Q: The target is a Toprim domain-containing protein from a Candidatus Aenigmatarchaeota archaeon: MVALRKRLGMVGEMLREIVAKLNDEDLIVVEGRRDIEALRSLGVTTNIKTLGSLKDVDIWELHGKHVVILTDFDEKGEKLYEKLRREFELSGAKVVESKRRAVEVLLALKKTKEVETLKSLAKELRWMK

The starting design is a 92-residue minibinder: EEEDEAEDELLDDLEELEEEFARRLELLMERAEEGPPDESFIRFVSMLERRVEAVLDFFREFLLQSDERGRELYNRYSELLERVRRFLREIQ

A model of the two together, with the target as the first chain:
């Protein structure tokens, strides 16, 4: 019995639901380009900005926008999340924390805290299909 | 039946995660006895709270509490969340 592949199948279904939820948002913020590549490989189509590209974002454009912040889930990434959340909310954005936490749980099941590791999971899901 | 076995293995992983979260809470409680919690410490405990909440949301979204094992594990996570919240009230 290929229990590991079956477990990845269940995780794959959870991941597809999370991707669909992320695609309902206006903006996703990540730490770097590798995170963008990971999310795109999963089928995320939402506008994604890195920390480096945020300075180019007009704060007027954030008012009323739904934003998910997907910095890594280690201590540094969580501190960055809190800083960005406060800044975006002051600009009138709605920061959707529940979707960030859903990603965190999925990564915890894979024993990791880095958003870019989603790319490895995406490869495994396509191979298993 | 293959989906039943896959759900059991997912529940195995979620049970292991519950035990890890519970152990982390115990370590945090021990650290709080060694000295007054600072803001960084309170944020760590709050992070654990949010992680436990997210697992409970997963149970509900994917109906993982549909059988006896899933319900029992859901209850364990719920109890853990209450312990974390009580601890947060004590240190804030």
């Amino acid at each position: 019995m290929v229990a590991l592949r079956k477990r990845l199948g269940m995780v794959g279904e959870m991941l597809r639901e999370i991707v669909a939820k992320l695609n309902d948002e206006d903006l996703i913020v990540v730490e770097g380009r590798r995170d963008i590549e990971a999310l795109r490989s999963l089928g995320v189509t939402t506008n994604i900005k890195t920390l480096g590209s945020l300075k180019d974002v007009d704060i007027w454009e954030l008012h009323g926008k739904h934003v998910v912040i997907l910095t890594d889930f280690d201590e540094k990434g969580e501190k960055l999340y809190e800083k960005l959340r406060r800044e975006f909310e002051l600009s009138g954005a709605k920061v959707v924390e529940s979707k960030r936490r859903a990603v965190e749980v999925l990564l915890a099941l894979k024993k990791t805290k880095e958003v870019e590791t989603l790319k490895s999971l995406a490869k495994e899901l396509r191979w298993m299909k | 039946e293959e989906e039943d076995e896959a759900e059991d293995e997912l529940l195995d992983d979620l049970e292991e995660l519950e035990e890890e979260f519970a152990r982390r809470l115990e370590l945090l409680m021990e650290r709080a006895e060694e000295g007054p919690p600072d803001e960084s410490f309170i944020r760590f405990v709050s992070m654990l709270e949010r992680r436990v909440e997210a697992v409970l949301d997963f149970f509900r979204e994917f109906l993982l509490q549909s059988d006896e094992r899933g319900r029992e594990l859901y209850n364990r996570y719920s109890e853990l969340l209450e312990r974390v919240r009580r601890f947060l009230r004590e240190i804030q």

Where do they meet?

A: Every structure and binding outcome here is computed rather than measured. The binder's first two helices cover a nonpolar patch formed by target M14, A102, V105, A108 and L109. Charged target residues lie alongside, including E75, E78, E82, R101, E104 and K111. Each candidate is compared with the reference, the best design so far.

Q: True or false: M47R with F58M would cost the binder some of its binding.

A: False; it gains a great deal of predicted binding and becomes the reference. Both swaps are in helix 2. M47 rests against target E78, whereas R47 forms salt bridges with target E75 and E78. F58 contacts target M14, A102 and V105; the flexible M58 trades M14 for L106. Both suit their surroundings chemically, but this pair cannot separate their contributions.

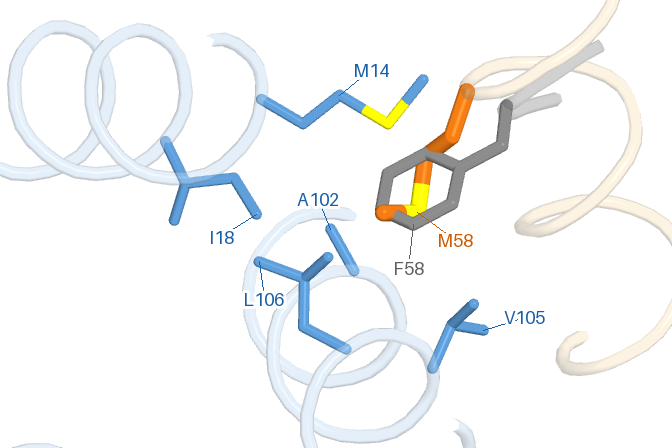
F58M beside target M14, I18, A102, V105 and L106, with the old side chain grey, the new one orange and target residues blue. Dashes in these pictures mark polar contacts in a single prediction; some don't hold up in repeat predictions, and the text doesn't count them.

Q: Explain how L17Y with F44I changes binding.

A: It sharply erodes predicted binding. In helix 1, L17 grazes target A108 and L109, while the larger tyrosine presses against A108. In helix 2, isoleucine loses F44's contact with target E75. Tyrosine may be too bulky here, though neither swap is isolated.

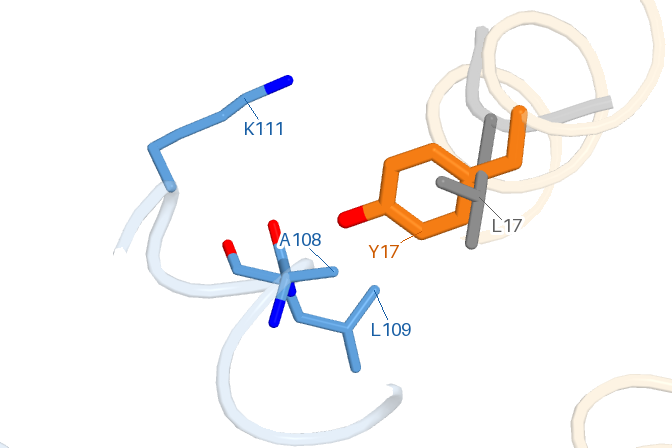
L17Y beside target A108, L109 and K111.

Q: Which direction does affinity move with E7H and D13W?

A: Far downward, as modelled. In helix 1, E7 brushes target M10 and D13 forms a salt bridge with target R7. Tryptophan cannot supply that charge, but the new complex is too uncertain for its contacts to explain the loss.

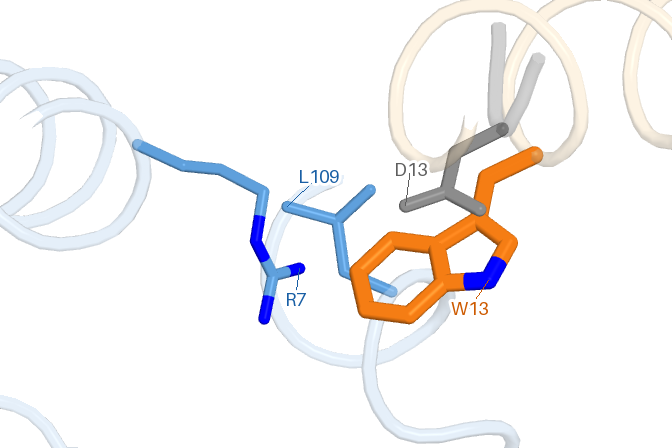
D13W with target R7 and L109.

Q: Does E3R with E7I favour binding or disfavour it?

A: The prediction is that it disfavours it. Near the start of helix 1, E3 pairs with target K6, while R3 finds no lasting partner. I7, like E7, only skims target M10. Reversing the charge beside a lysine is a plausible cause.

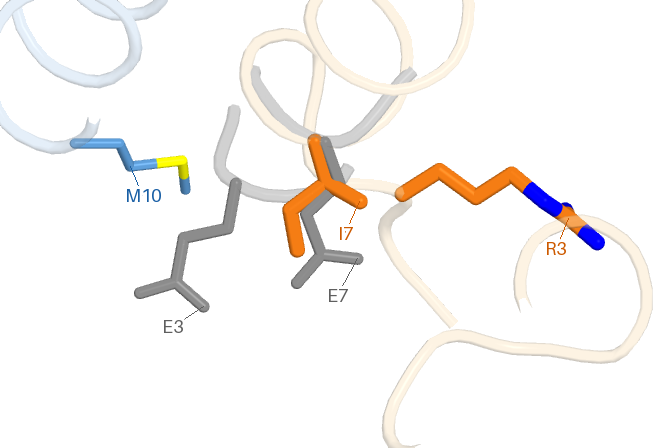
E3R and E7I near target M10, with the old binder laid onto the new pose.

Q: Is R51H a neutral change as far as binding goes?

A: No, it's predicted to be very detrimental. R51 in helix 2 forms salt bridges with target E78 and E104. Histidine, shorter and mostly uncharged, touches and hydrogen-bonds to E104 but makes neither bridge. Binder R47 also loses its bridge to target E78, so the damage may extend beyond the swapped residue.

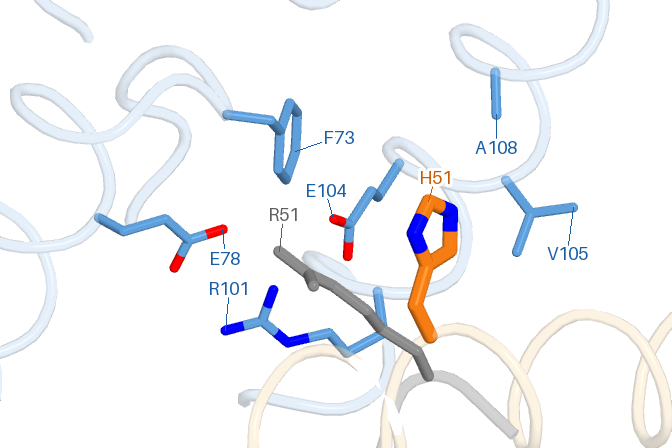
R51H among target F73, E78, R101 and E104.

Q: Does D13F with E16G reduce the binder's affinity?

A: Yes, computed affinity falls steeply. F13 reaches target A108 and L109, but the salt bridges from D13 to target R7 and from E16 to target K111 disappear. Glycine also tends to destabilise helices, and the new nonpolar contact apparently cannot compensate.

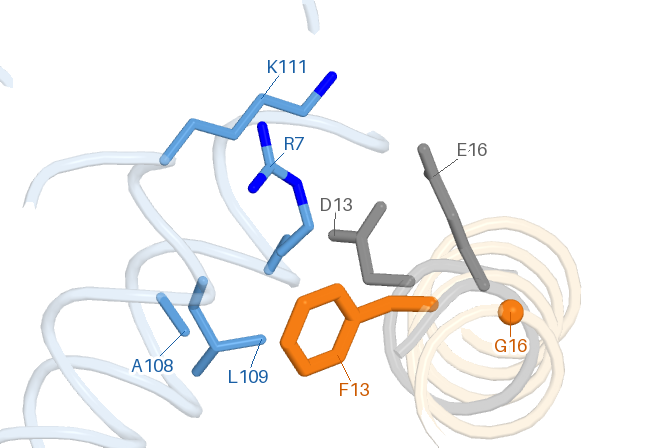
D13F and E16G with target R7, A108, L109 and K111.

Q: True or false: F44Y with R47K would cost some binding.

A: True, predicted binding is lost. Y44 gives up the contact with target E75. K47 still pairs with target E78, but exchanges E75 for E82 and lies against the positively charged target R101. Keeping the charge may not be enough to replace arginine, although the tyrosine could also be responsible.

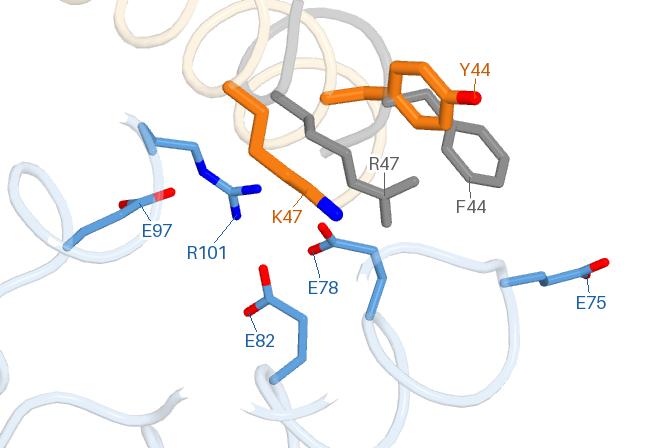
R47K and F44Y near target E75, E78, E82 and R101.

Q: How does F44K alone change binding?

A: It boosts predicted binding, and this candidate becomes the reference. F44 leans on target E75, while K44 holds no steady contact, so direct contacts don't explain the gain. A positive charge may simply suit this acidic neighbourhood better than an uncharged side chain.

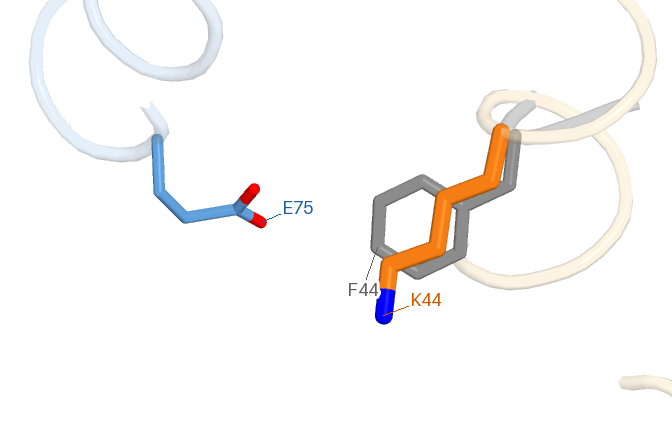
F44K with target E75.

Q: Which way does affinity move with L10F and F62Q?

A: Sharply downward in the prediction. In helix 1, both L10 and F10 meet target M10. In helix 2, F62 also meets that methionine, whereas Q62 merely grazes target M14. Putting a polar amide on a greasy surface could be costly, as could the extra bulk at position 10.

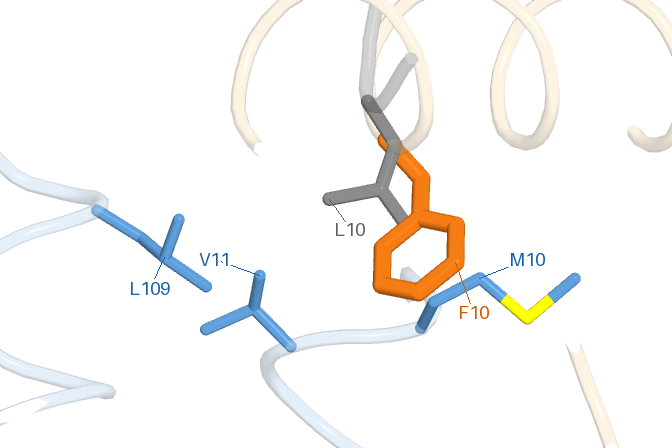
L10F beside target M10, V11 and L109.

Q: Does D13G with E16D favour binding or disfavour it?

A: It strongly disfavours modelled binding. Position 13 stays in marginal contact with target L109. Aspartate keeps E16's charge but is one carbon shorter, and the salt bridge to target K111 is lost. Shorter reach and a helix loosened by glycine are both plausible causes.

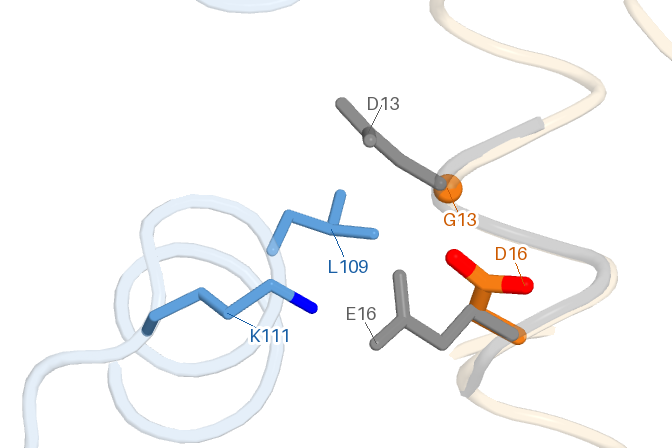
D13G and E16D near target L109 and K111.

Q: Is A6S with M58F neutral for binding?

A: No, it's expected to be highly detrimental. A6 in helix 1 has no stable partner, and S6 only brushes target G9 and M10. The restored F58 gains target M14 and I18 but loses L106. Meanwhile, binder F59 comes away from target M14 and L109, and binder F62 from target M10. The rigid ring seems to gain contacts at its neighbours' expense.

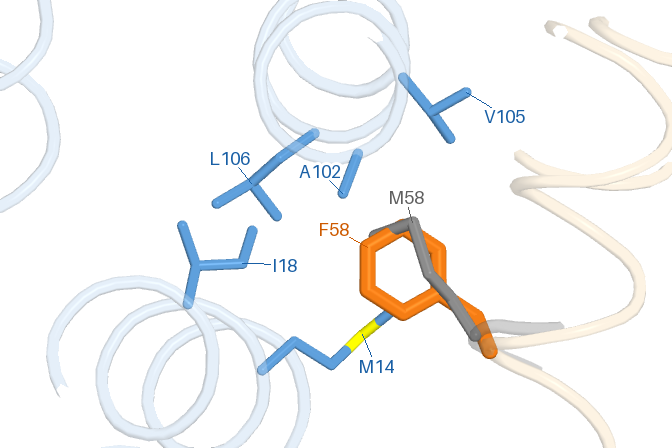
M58F among target M14, I18, A102, V105 and L106.

Q: Does D13Q with R51V reduce affinity?

A: No, it raises predicted affinity, and both swaps join the reference. D13 skims target L109, and Q13 skims target K110 as well. V51 stays against target E104 without arginine's salt bridge. Binder E3 and L17 also settle onto target A3 and A108, respectively. So the bridge appears dispensable here, despite the R51H result. Compact valine may fit where histidine does not, but glutamine could share the credit.

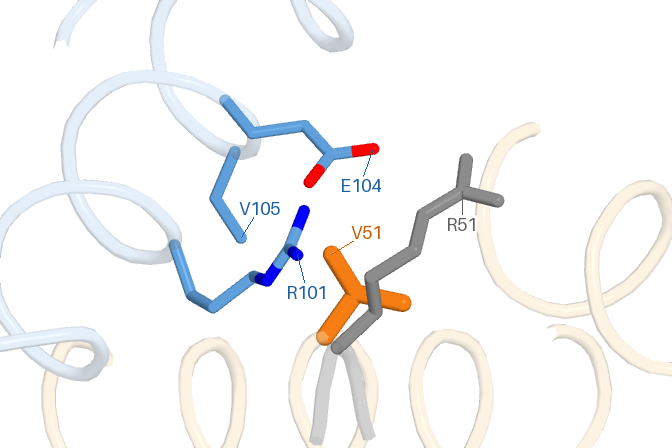
R51V beside target R101, E104 and V105.

Q: True or false: A6E with A54M would cost some binding.

A: False; predicted binding is about the same, and the reference stands. A6 lightly touches target L4, while E6 has no regular contact. In helix 2, A54 meets target R101, and methionine extends this to target S98, A102 and V105. The broader contact brings this pair no net benefit.

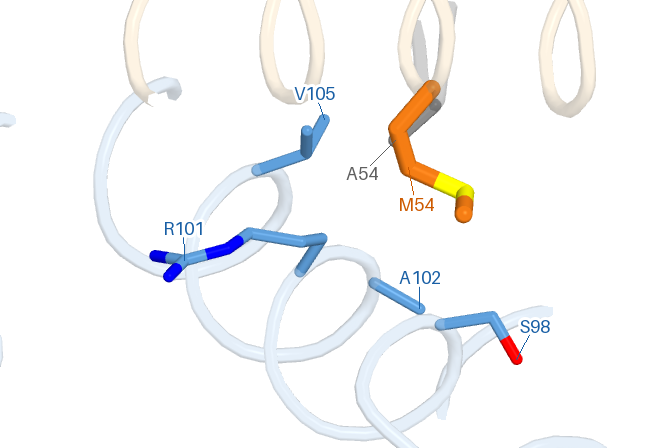
A54M with target S98, R101, A102 and V105.

Q: Briefly, how does R43M with V55A change binding?

A: It leaves computed binding roughly as is, so neither helix 2 swap is kept. M43 still touches target E82, losing both arginine's salt bridge there and its repulsion from target R86, effects that may cancel. Alanine preserves V55's contact with target V105.

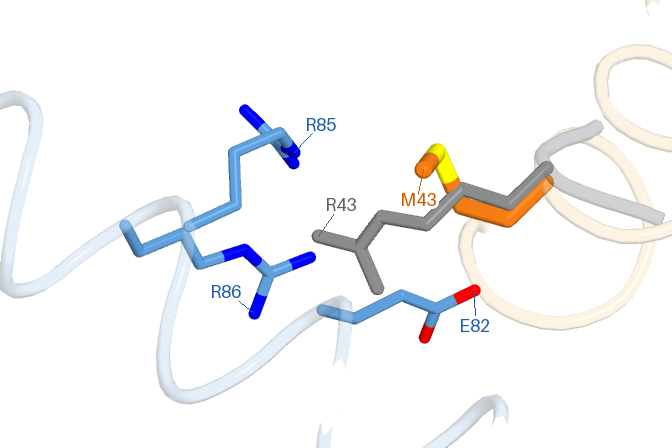
R43M near target E82, R85 and R86.

Q: Which direction does affinity move when V55A comes with F62W?

A: Nowhere much; predicted affinity stays put, as does the reference. Position 55 still meets target V105, and tryptophan replaces phenylalanine against target M10. These nonpolar contacts seem to tolerate some change in size.

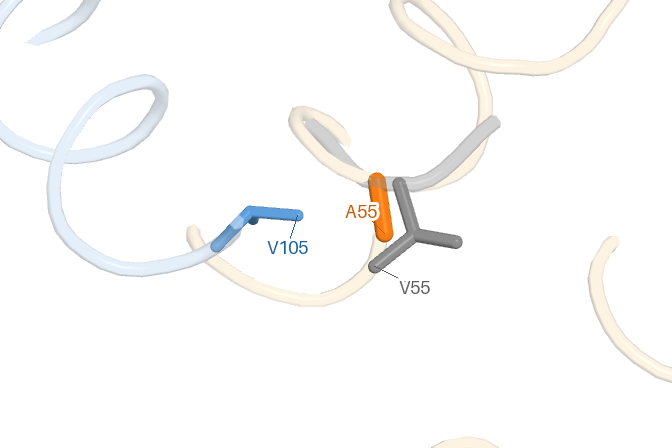
V55A beside target V105.

Q: Does F62W with Q65P favour binding or disfavour it?

A: It disfavours predicted binding. The binder shifts, position 62 moves from target M10 to M14 and E17, and binder M58 and F59 lose some nonpolar contact. Neither Q65 nor P65 engages the target steadily. Since W62 is tolerated alongside V55A, proline distorting helix 2 is the likelier cause.

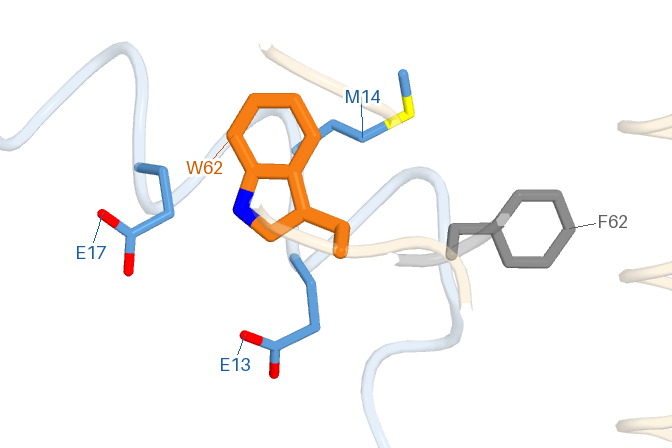
F62W near target E13, M14 and E17, with the old binder laid onto the new pose.

Q: Is R47V with F59Y a neutral change?

A: No, it's detrimental to modelled binding, and the binder sits differently. In the reference, R47 forms salt bridges with target E78 and E104 and hydrogen-bonds to the backbone of target F73. Valine touches target E78 and R101 but can make none of those bonds. Y59 in helix 2 keeps F59's contacts with target M14 and L109, which points to the missing arginine.

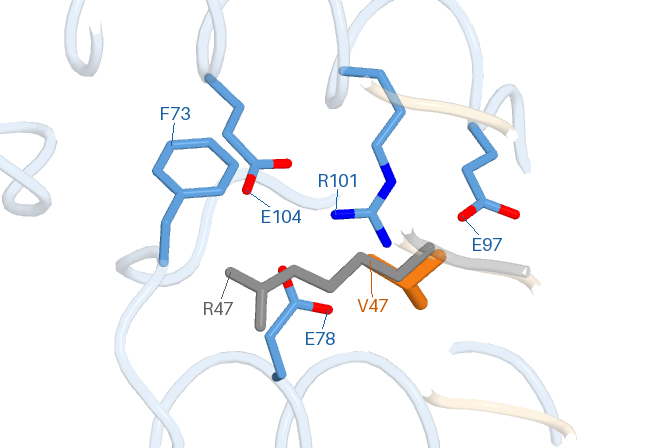
R47V among target F73, E78, R101 and E104.

Q: Does E16W with F62L reduce affinity?

A: No, expected affinity is about level, and the reference is unchanged. W16 lies against target K111 in place of the salt bridge, and leucine takes over F62's contact with target M10. A broad ring along lysine's carbon chain may make up for the lost charge pair.

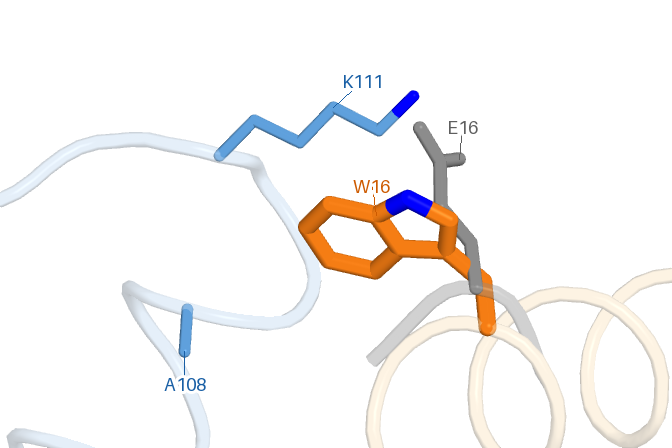
E16W beside target A108 and K111.

Q: True or false: S46R would cost some binding.

A: False; predicted binding is retained without clear gain, so the swap is not kept. Neither serine nor arginine at this helix 2 position holds on to the target. Binder R50 gains a salt bridge with target E97, to no evident advantage.

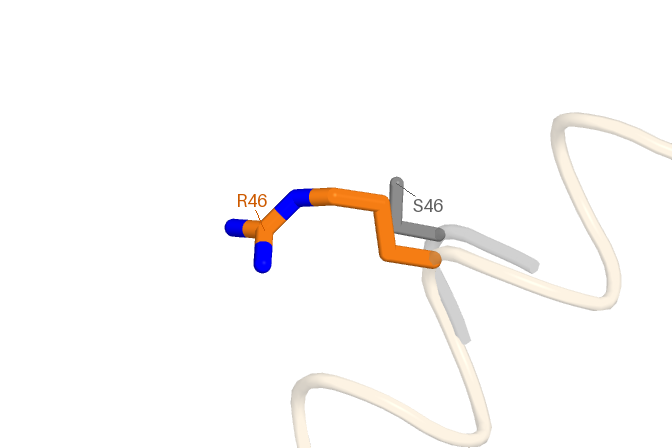
S46R, with no target residue close enough to be drawn.

Q: Which design is best overall?

A: The one carrying D13Q, F44K, M47R, R51V and F58M. It is predicted to bind far better than the start, with a confidently modelled interface: EEEDEAEDELLDQLEELEEEFARRLELLMERAEEGPPDESFIRKVSRLERVVEAVLDMFREFLLQSDERGRELYNRYSELLERVRRFLREIQ

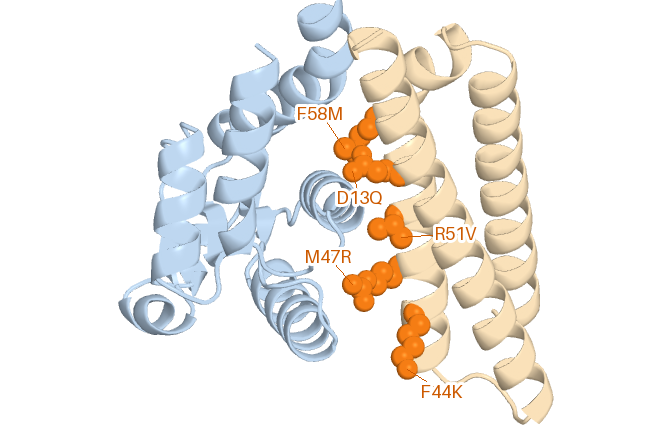
The final complex, with the target pale blue, the binder pale orange and side chains that differ from the start as orange spheres.

Q: What does this target want from a binder?

A: The predictions favour a nonpolar face on helix 2. Flexible M58 fits among target M14, A102, V105 and L106, while F59 covers target M14 and L109. Position 55, against target V105, and position 62, against target M10, accept nonpolar side chains of different sizes.

On the charged side, they favour arginine at binder position 47, reaching target E78, E104 and the F73 backbone, with lysine nearby at 44. Valine at 51 does well together with glutamine at 13. From helix 1, L14 and L17 cover target L109 and A108, and position 16 seems to need enough length to reach target K111.

The predictions argue against histidine at binder position 51. Less directly, because the swaps come in pairs, they also discourage phenylalanine at 58, glutamine at 62, aromatic rings at 13 or 17, replacing R47, and putting glycine or proline within the helices.